The target is a YhcH/YjgK/YiaL family protein.

Target sequence: MITFNISQNCHSVDLITRILKHPCLSLDVLSNKATGKYTAEGEDWFYIISEGVTAESINNQAEFHKEYGDIQMVIQGIEMIEFSNLRPDREEINTQATAPDLFFIPAHQTQSKVILNEGDYAVFYPSEIHKPMCNTADGSHHVKKVVVKFPCKLFFEPTLSL

Starting nanobody, numbered sequentially rather than by an antibody scheme: QVQLVESGGGLVQAGGSLKVSCAASGRTFRLLTMAWFRQAPGKEREFVSGIFRDGSTKYADSVKGRFTISRDNTKNTVSLQMDSLKPEDTAVYYCAASFRGIITNSDPDFAVYWGQGTQVTVSS

Structure prediction before any mutation:
């Protein structure tokens, strides 16, 4: 997990830095763009702009991915993301709530926290457990956010094979 | 575990009104973001309206001012009141839900639970 603000000239990983320098991911462009799923010409990553309302952590579900890493950035508002340093257990997966490359683990306890303000981002690689859209101590927030999905294959332990 | 069942579809003349409803099973309804999508023959499924956990709403531009989404957390239902119906509103209307607390207009993959759909036909 990596976290920075888009406005600073900080370099964490060459790939993440190159993606975030793309003109389509500037806050001005993202702020004026409708929610939806988008591609960038000539790139192997895509991005999703969404809007939502945060809730108490107990009312959200932890998740992970297998094929893509996430860059999760706040465009407007404030989001708290809980996360865990543990790897997912196959027995924790909610098999009745599935979408492409999305696995929910509702019983998993996420004890670590990151608070994202406008332009802050966090990177979650495949198998990294995160619970997005959580309230801060100040309560619920409306959030506009982008999730950039970049291809990233990591070796998983056998208990994560689906 | 969430199951969604739509009702209230049917045939209506242009300019008329119709209400479609969605009943959700389970005790988690108040935690869901609820949405309506529609799919006309030969077209991709498109976002119509959504309602967040706090009751705030979102509408596609094509239905703003004509459609009203509402939810009843005591009955576990979400409803779409459709007024001033046009022939182009003819579609199968799908109820959708997500635990993620988000809506994205162009990506139905964010909705994790789907109903079977209800047909709405608007005759000219």
């Amino acid at each position: 997990m990596i976290t920075f603000n888009i406005s600073q000239n900080c370099h964490s990983v060459d790939l993440i830095t190159r993606i975030l320098k793309h003109p389509c991911l500037s806050l001005d462009v993202l702020s004026n763009k409708a929610t939806g799923k988008y591609t960038a010409e000539g790139e192997d990553w895509f991005y999703i702009i969404s809007e939502g309302v945060t809730a108490e952590s107990i009312n959200n579900q932890a998740e992970f991915h297998k094929e893509y890493g996430d860059i999760q950035m706040v465009i407007q508002g404030i989001e708290m993301i809980e996360f865990s340093n543990l790897r997912p257990d196959r027995e924790e997966i909610n098999t009745q709530a599935t979408a492409p490359d999305l696995f929910f683990i509702p019983a998993h306890q996420t004890q670590s926290k990151v608070i994202l303000n406008e332009g802050d981002y966090a990177v979650f690689y495949p198998s990294e457990i995160h619970k997005p859209m959580c309230n801060t101590a100040d309560g619920s927030h409306h959030v506009k956010k982008v999730v950039v999905k970049f291809p990233c294959k990591l070796f998983f332990e056998p208990t994560l094979s689906l | 575990q969430v199951q969604l069942v739509e009702s209230g579809g049917g045939l209506v003349q242009a300019g008329g009104s119709l209400k479609v409803s969605c009943a959700a099973s389970g005790r988690t309804f108040r935690l869901l973001t609820m949405a309506w999508f529609r799919q006309a023959p030969g077209k991709e499924r498109e976002f119509v309206s959504g309602i967040f956990r706090d009751g705030s709403t979102k509408y596609a531009d094509s239905v703003k001012g004509r459609f009203t989404i509402s939810r009843d957390n005591t009955k576990n239902t979400v409803s779409l009141q459709m007024d001033s119906l046009k022939p182009e509103d003819t579609a199968v209307y799908y109820c959708a839900a997500s635990f993620r607390g988000i809506i994205t207009n162009s990506d139905p993959d964010f909705a994790v639970y789907w109903g079977q759909g209800t047909q709405v036909t608007v005759s000219s």

All structures and binding changes here are computed predictions, not measurements.

With the starting nanobody as the template, what does G101R/N105M do in its CDR3 loop?

Prediction: The variant ranks far lower. Binder G101 makes a backbone hydrogen bond with target V53, and N105 bonds to target T35. The variant has no reliable pose, so crowding by arginine is only a possible explanation.

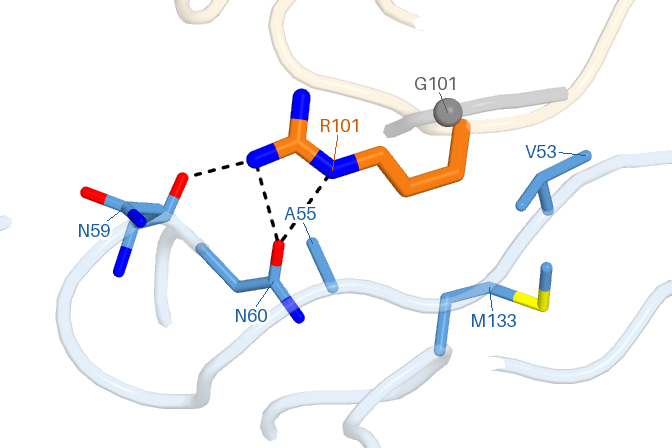
G101R near target V53, N59 and N60, with the old residue gray, the new one orange and the target blue. Each close-up shows one of several predicted models, with close polar atoms joined by dashes; some don't hold up in repeat predictions, and the text doesn't count them.

How does F52Y/R100S fare?

Prediction: It is expected to reduce affinity greatly. In CDR2, tyrosine keeps the packing against target E51, G52 and V53 and adds a hydrogen bond. In CDR3, however, serine gives up arginine's salt bridge to target E63 and its contacts with L102 and F104, probably the costlier change.

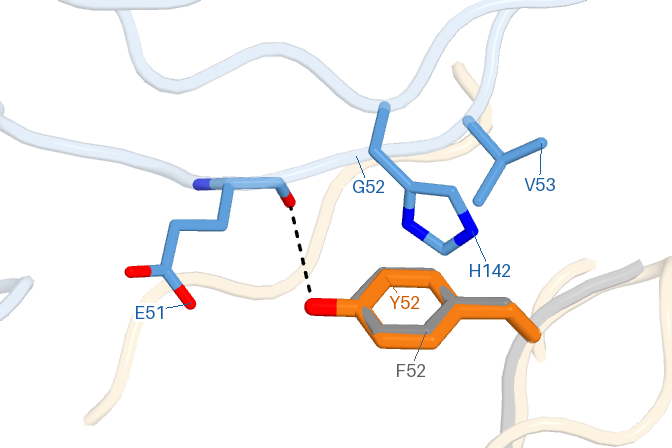
F52Y beside target E51, G52 and V53.

What happens with L31H/F99A, in CDR1 and CDR3?

Prediction: It ranks far higher and becomes the template. Histidine still rests against target N59, as leucine does, and its polar ring adds a hydrogen bond there. Alanine gives up most of phenylalanine's contact with target Q61. These polar neighbours may suit large hydrophobic groups poorly, though neither mutation is tested alone.

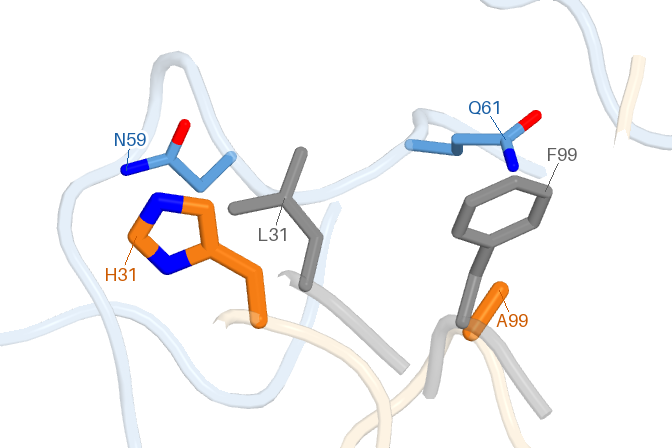
L31H/F99A with target N59 and Q61.

What does R100V/T104Q do to this template?

Prediction: It ranks lower. Valine retains contact with target F104 but removes the positive charge near E63. The longer glutamine lies against target I48 and S50 without threonine's hydrogen bond to S50. Either loss could contribute.

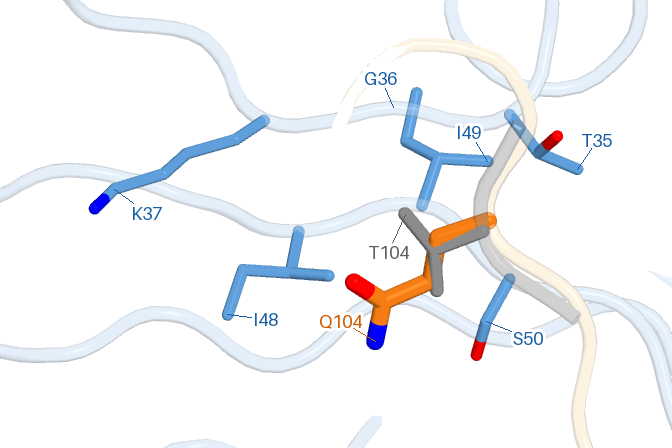
T104Q near target G36, I48 and S50.

How does I102P/Y113F compare?

Prediction: Computed affinity decreases sharply. Proline keeps isoleucine's contact with target M133 but loses S50 and E51, and neighbouring binder G101 loses its bond to target V53, suggesting a distorted loop. At the end of CDR3, F113 also lacks tyrosine's contact with target Q96.

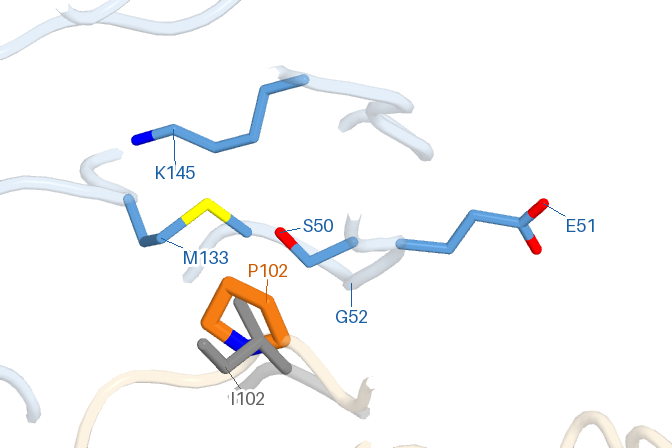
I102P beside target S50, E51 and M133.

What follows from N105Q/S106N in CDR3?

Prediction: The pair is expected to enhance affinity and joins the template. Glutamine keeps the backbone's hydrogen bond to target T35 but drops the side-chain one. Where S106 only grazes the target, N106 bonds to the T35 backbone through both its own backbone and its amide, plausibly outweighing that loss.

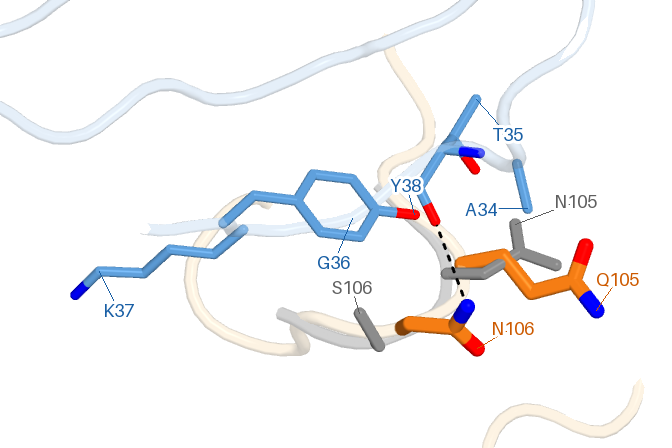
N105Q/S106N near target T35, G36 and K37.

What if D54R/G101E changes charges in CDR2 and CDR3?

Prediction: The design ranks far worse. Arginine loses aspartate's hydrogen bond to target H142 and its packing against V53, and binder R53 loses its bond to target V53. E101 preserves glycine's backbone bond, so the visible damage lies mainly in CDR2, although either mutation could cause it.

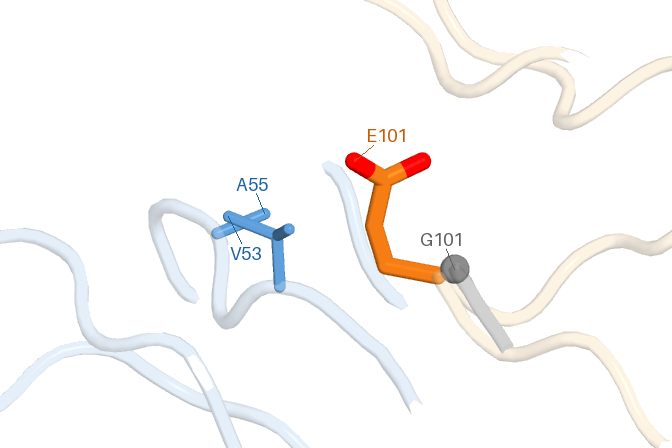
G101E beside target V53 and A55.

Where does G101R/I103G rank?

Prediction: Far below the template. Binder G101 and I103 pair their backbones with V53 and E51 of a target strand. No dependable pose emerges for the variant, but added bulk at 101 and flexibility at 103 could both upset that pairing.

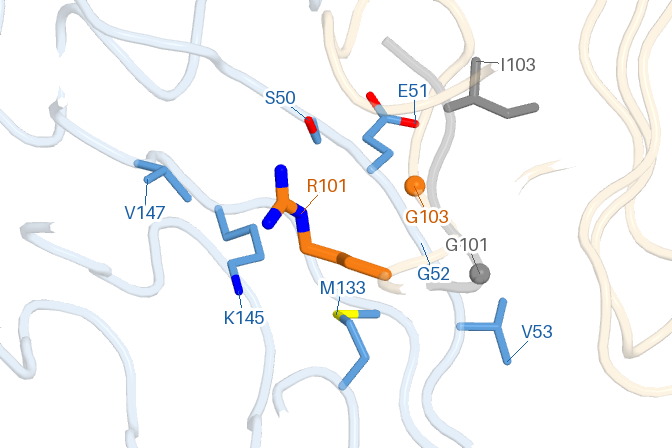
G101R/I103G laid onto the template's pose, near target E51, G52 and V53.

What is the effect of I103K/V112F?

Prediction: Modelled affinity decreases greatly. In the template, I103 bonds to target E51 through its backbone, and V112 touches target T98. Lysine might seem a natural partner for E51, but the variant cannot be placed with confidence, leaving the cause unresolved.

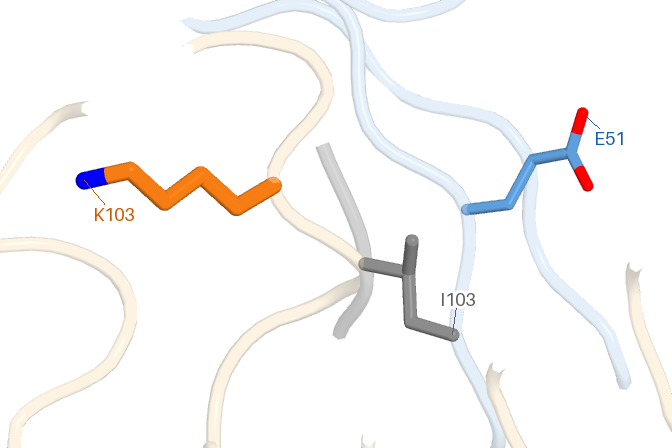
I103K laid onto the template's pose beside target E51.

How do the smaller side chains of F52L/T104S perform?

Prediction: The rank is essentially unchanged, and the template stays. Leucine still covers target G52 and V53, though no longer E51. Serine exchanges threonine's hydrogen bond to target S50 for bonds to the G36 and I49 backbones. Keeping a hydrophobic group at 52 and a hydroxyl at 104 appears sufficient.

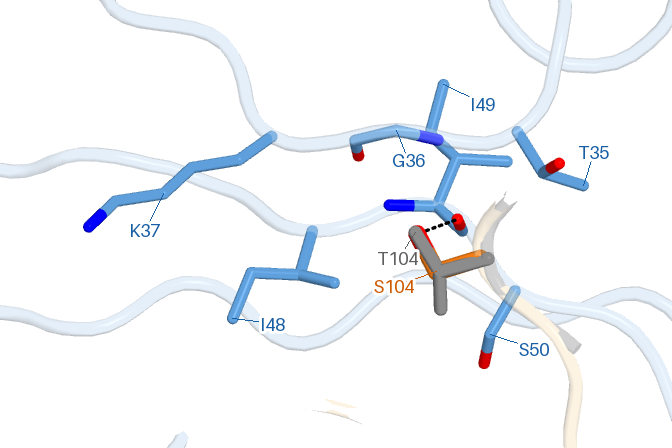
T104S with target G36, I49 and S50.

What about I103H/N106I?

Prediction: A large reduction in affinity is expected. Histidine preserves the backbone bond to target E51. Isoleucine at 106 merely rests against target G36, losing asparagine's bonds to T35, and binder T104 loses its bond to target S50. This suggests that the polar contacts along this stretch matter.

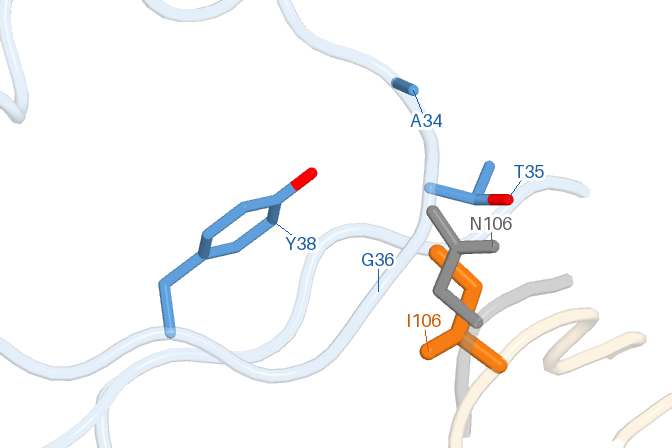
N106I near target T35 and G36.

How does R100S/Q105N, which restores the starting residue at 105, turn out?

Prediction: It ranks worse. Asparagine regains its side-chain bond to target T35, but serine cannot reproduce arginine's salt bridge to target E63 or its packing against F104. As in the earlier R100S trial, a long, positive side chain seems preferable.

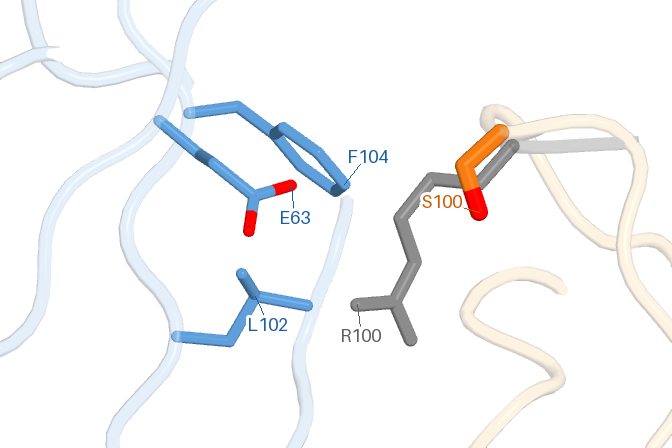
R100S with target E63, L102 and F104.

What does D54Q/S56I do in CDR2?

Prediction: The variant ranks much lower. Glutamine bonds to the backbone of target T54 in place of aspartate's partner, H142, while binder R53 shifts its backbone partner from target V53 to N59. Position 56 makes little contact before or after, so the rearranged hydrogen bonds are the likelier cause.

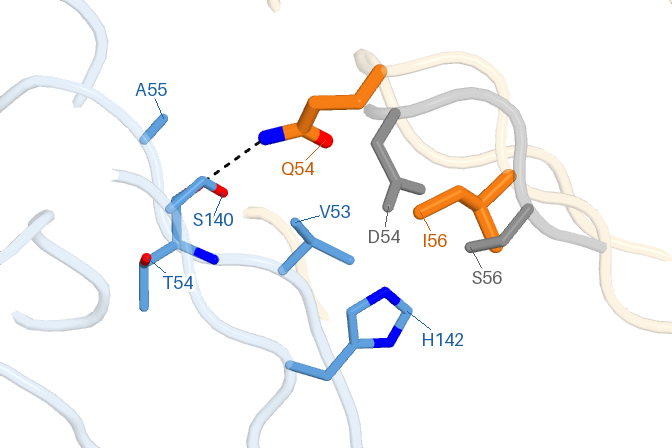
D54Q/S56I near target V53, T54 and H142.

How does the template respond to I102L/Q105I?

Prediction: Computed affinity decreases. Leucine keeps the contacts with target S50, E51 and M133 and even reaches K145, while I105 retains the backbone bond to target T35. The contacts do not explain this decline.

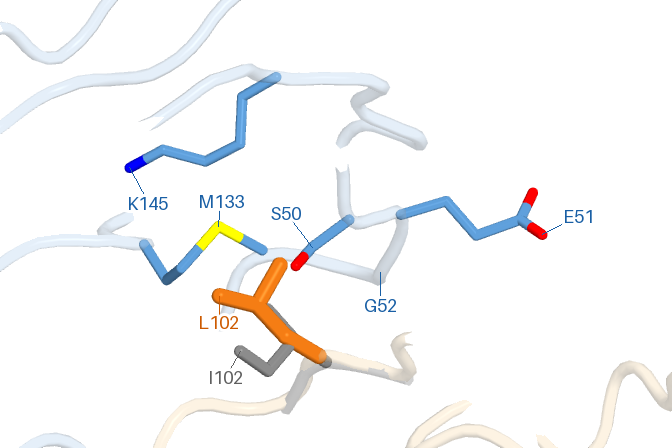
I102L among target S50, E51, M133 and K145.

What comes of adding acidic residues with N106E/Y113D?

Prediction: The pair is expected to reduce affinity. Glutamate keeps the backbone pairing with target T35 but loses asparagine's side-chain bond, perhaps because a carboxylate cannot donate a hydrogen bond. Position 113 goes from brushing target Q61 to having no lasting contact.

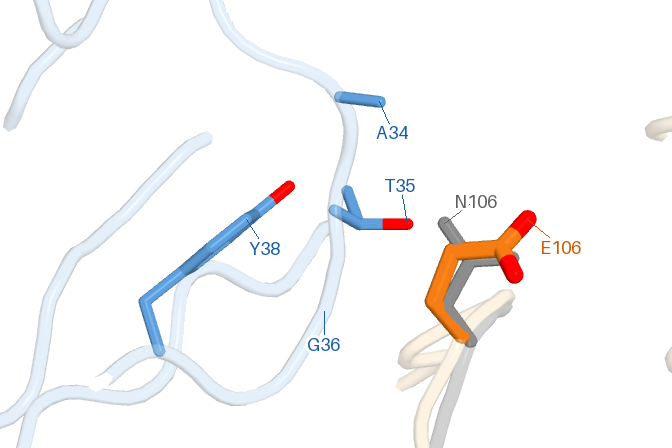
N106E beside target A34, T35 and G36.

Where does F52Y/I102S land?

Prediction: It ranks below the template. Tyrosine covers the same target residues as phenylalanine, but the small, polar serine loses isoleucine's packing against target S50, E51 and M133. That loss is a likely cause, along with the broken bond from binder T104 to target S50.

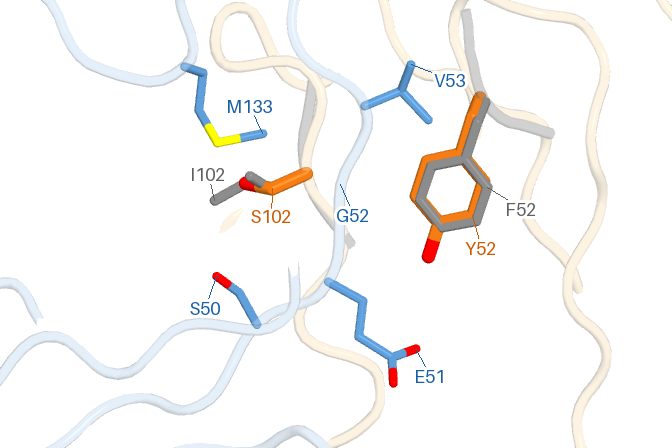
F52Y/I102S with target S50, E51, V53 and M133.

What does F52D/G101A bring?

Prediction: Modelled affinity decreases steeply. Of phenylalanine's contacts, aspartate keeps only target V53, and it puts a negative charge near E51. Alanine loses glycine's backbone bond to target V53, hinting that even a methyl group is awkward here, though the two effects cannot be separated.

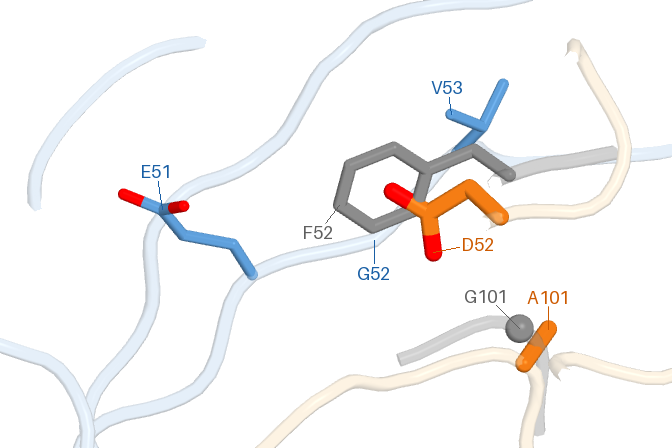
F52D/G101A beside target E51, G52 and V53.

How do the arginines of I102R/Y113R fare?

Prediction: The design ranks far worse. R102 only skims target V53 and M133, losing isoleucine's packing, while position 113 stays peripheral. The nanobody adopts a different pose, possibly because a long, charged side chain fits poorly at 102.

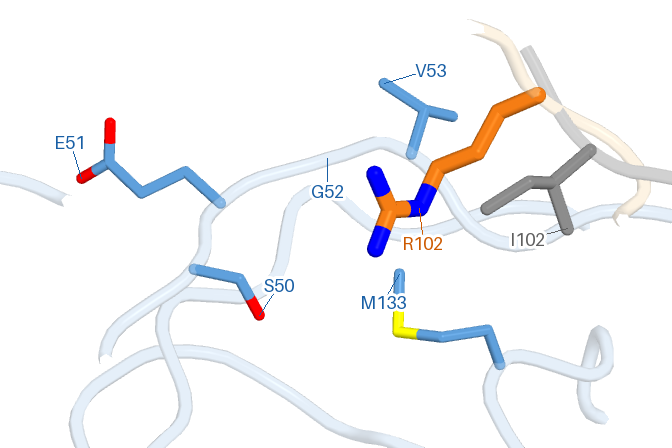
I102R near target S50, E51, V53 and M133, with the template laid onto the new pose.

The best design overall carries L31H/F99A/N105Q/S106N. It ranks far higher than the starting nanobody, and its interface is predicted with confidence.

Final sequence: QVQLVESGGGLVQAGGSLKVSCAASGRTFRHLTMAWFRQAPGKEREFVSGIFRDGSTKYADSVKGRFTISRDNTKNTVSLQMDSLKPEDTAVYYCAASARGIITQNDPDFAVYWGQGTQVTVSS

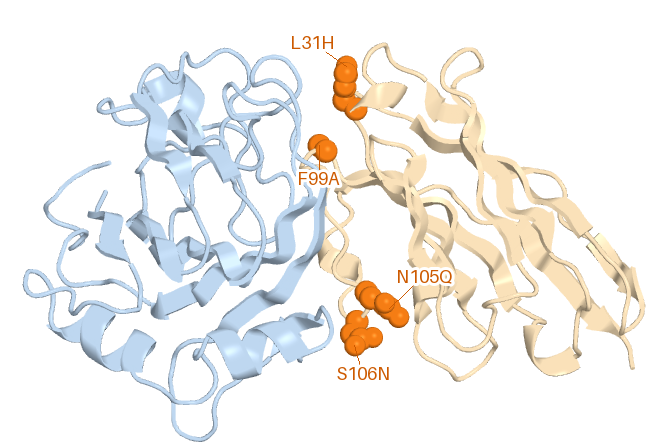
The final complex, with the target pale blue, the binder pale orange and the L31H/F99A/N105Q/S106N side chains as orange spheres.

The predictions favor a binder whose CDR3 backbone pairs with target V53 and E51 through G101 and I103. Around that pairing, they favor a positive R100 for target E63, a hydrophobic I102 against target M133, and a small hydroxyl side chain at 104. In CDR2, they favor phenylalanine or leucine at 52, with R53, D54 and K58 meeting target N60, H142 and E51, respectively. The predicted gains come in pairs, H31 with A99 and Q105 with N106, which bring new hydrogen bonds to target N59 and T35.

The predictions disfavor replacing G101 or I103, removing the charge at 100, exchanging D54 or N106, and putting aspartate at 52. Every variant with a change at 102 also ranks lower, even the one with leucine. Because each trial combines two mutations, these preferences at single positions remain inferences.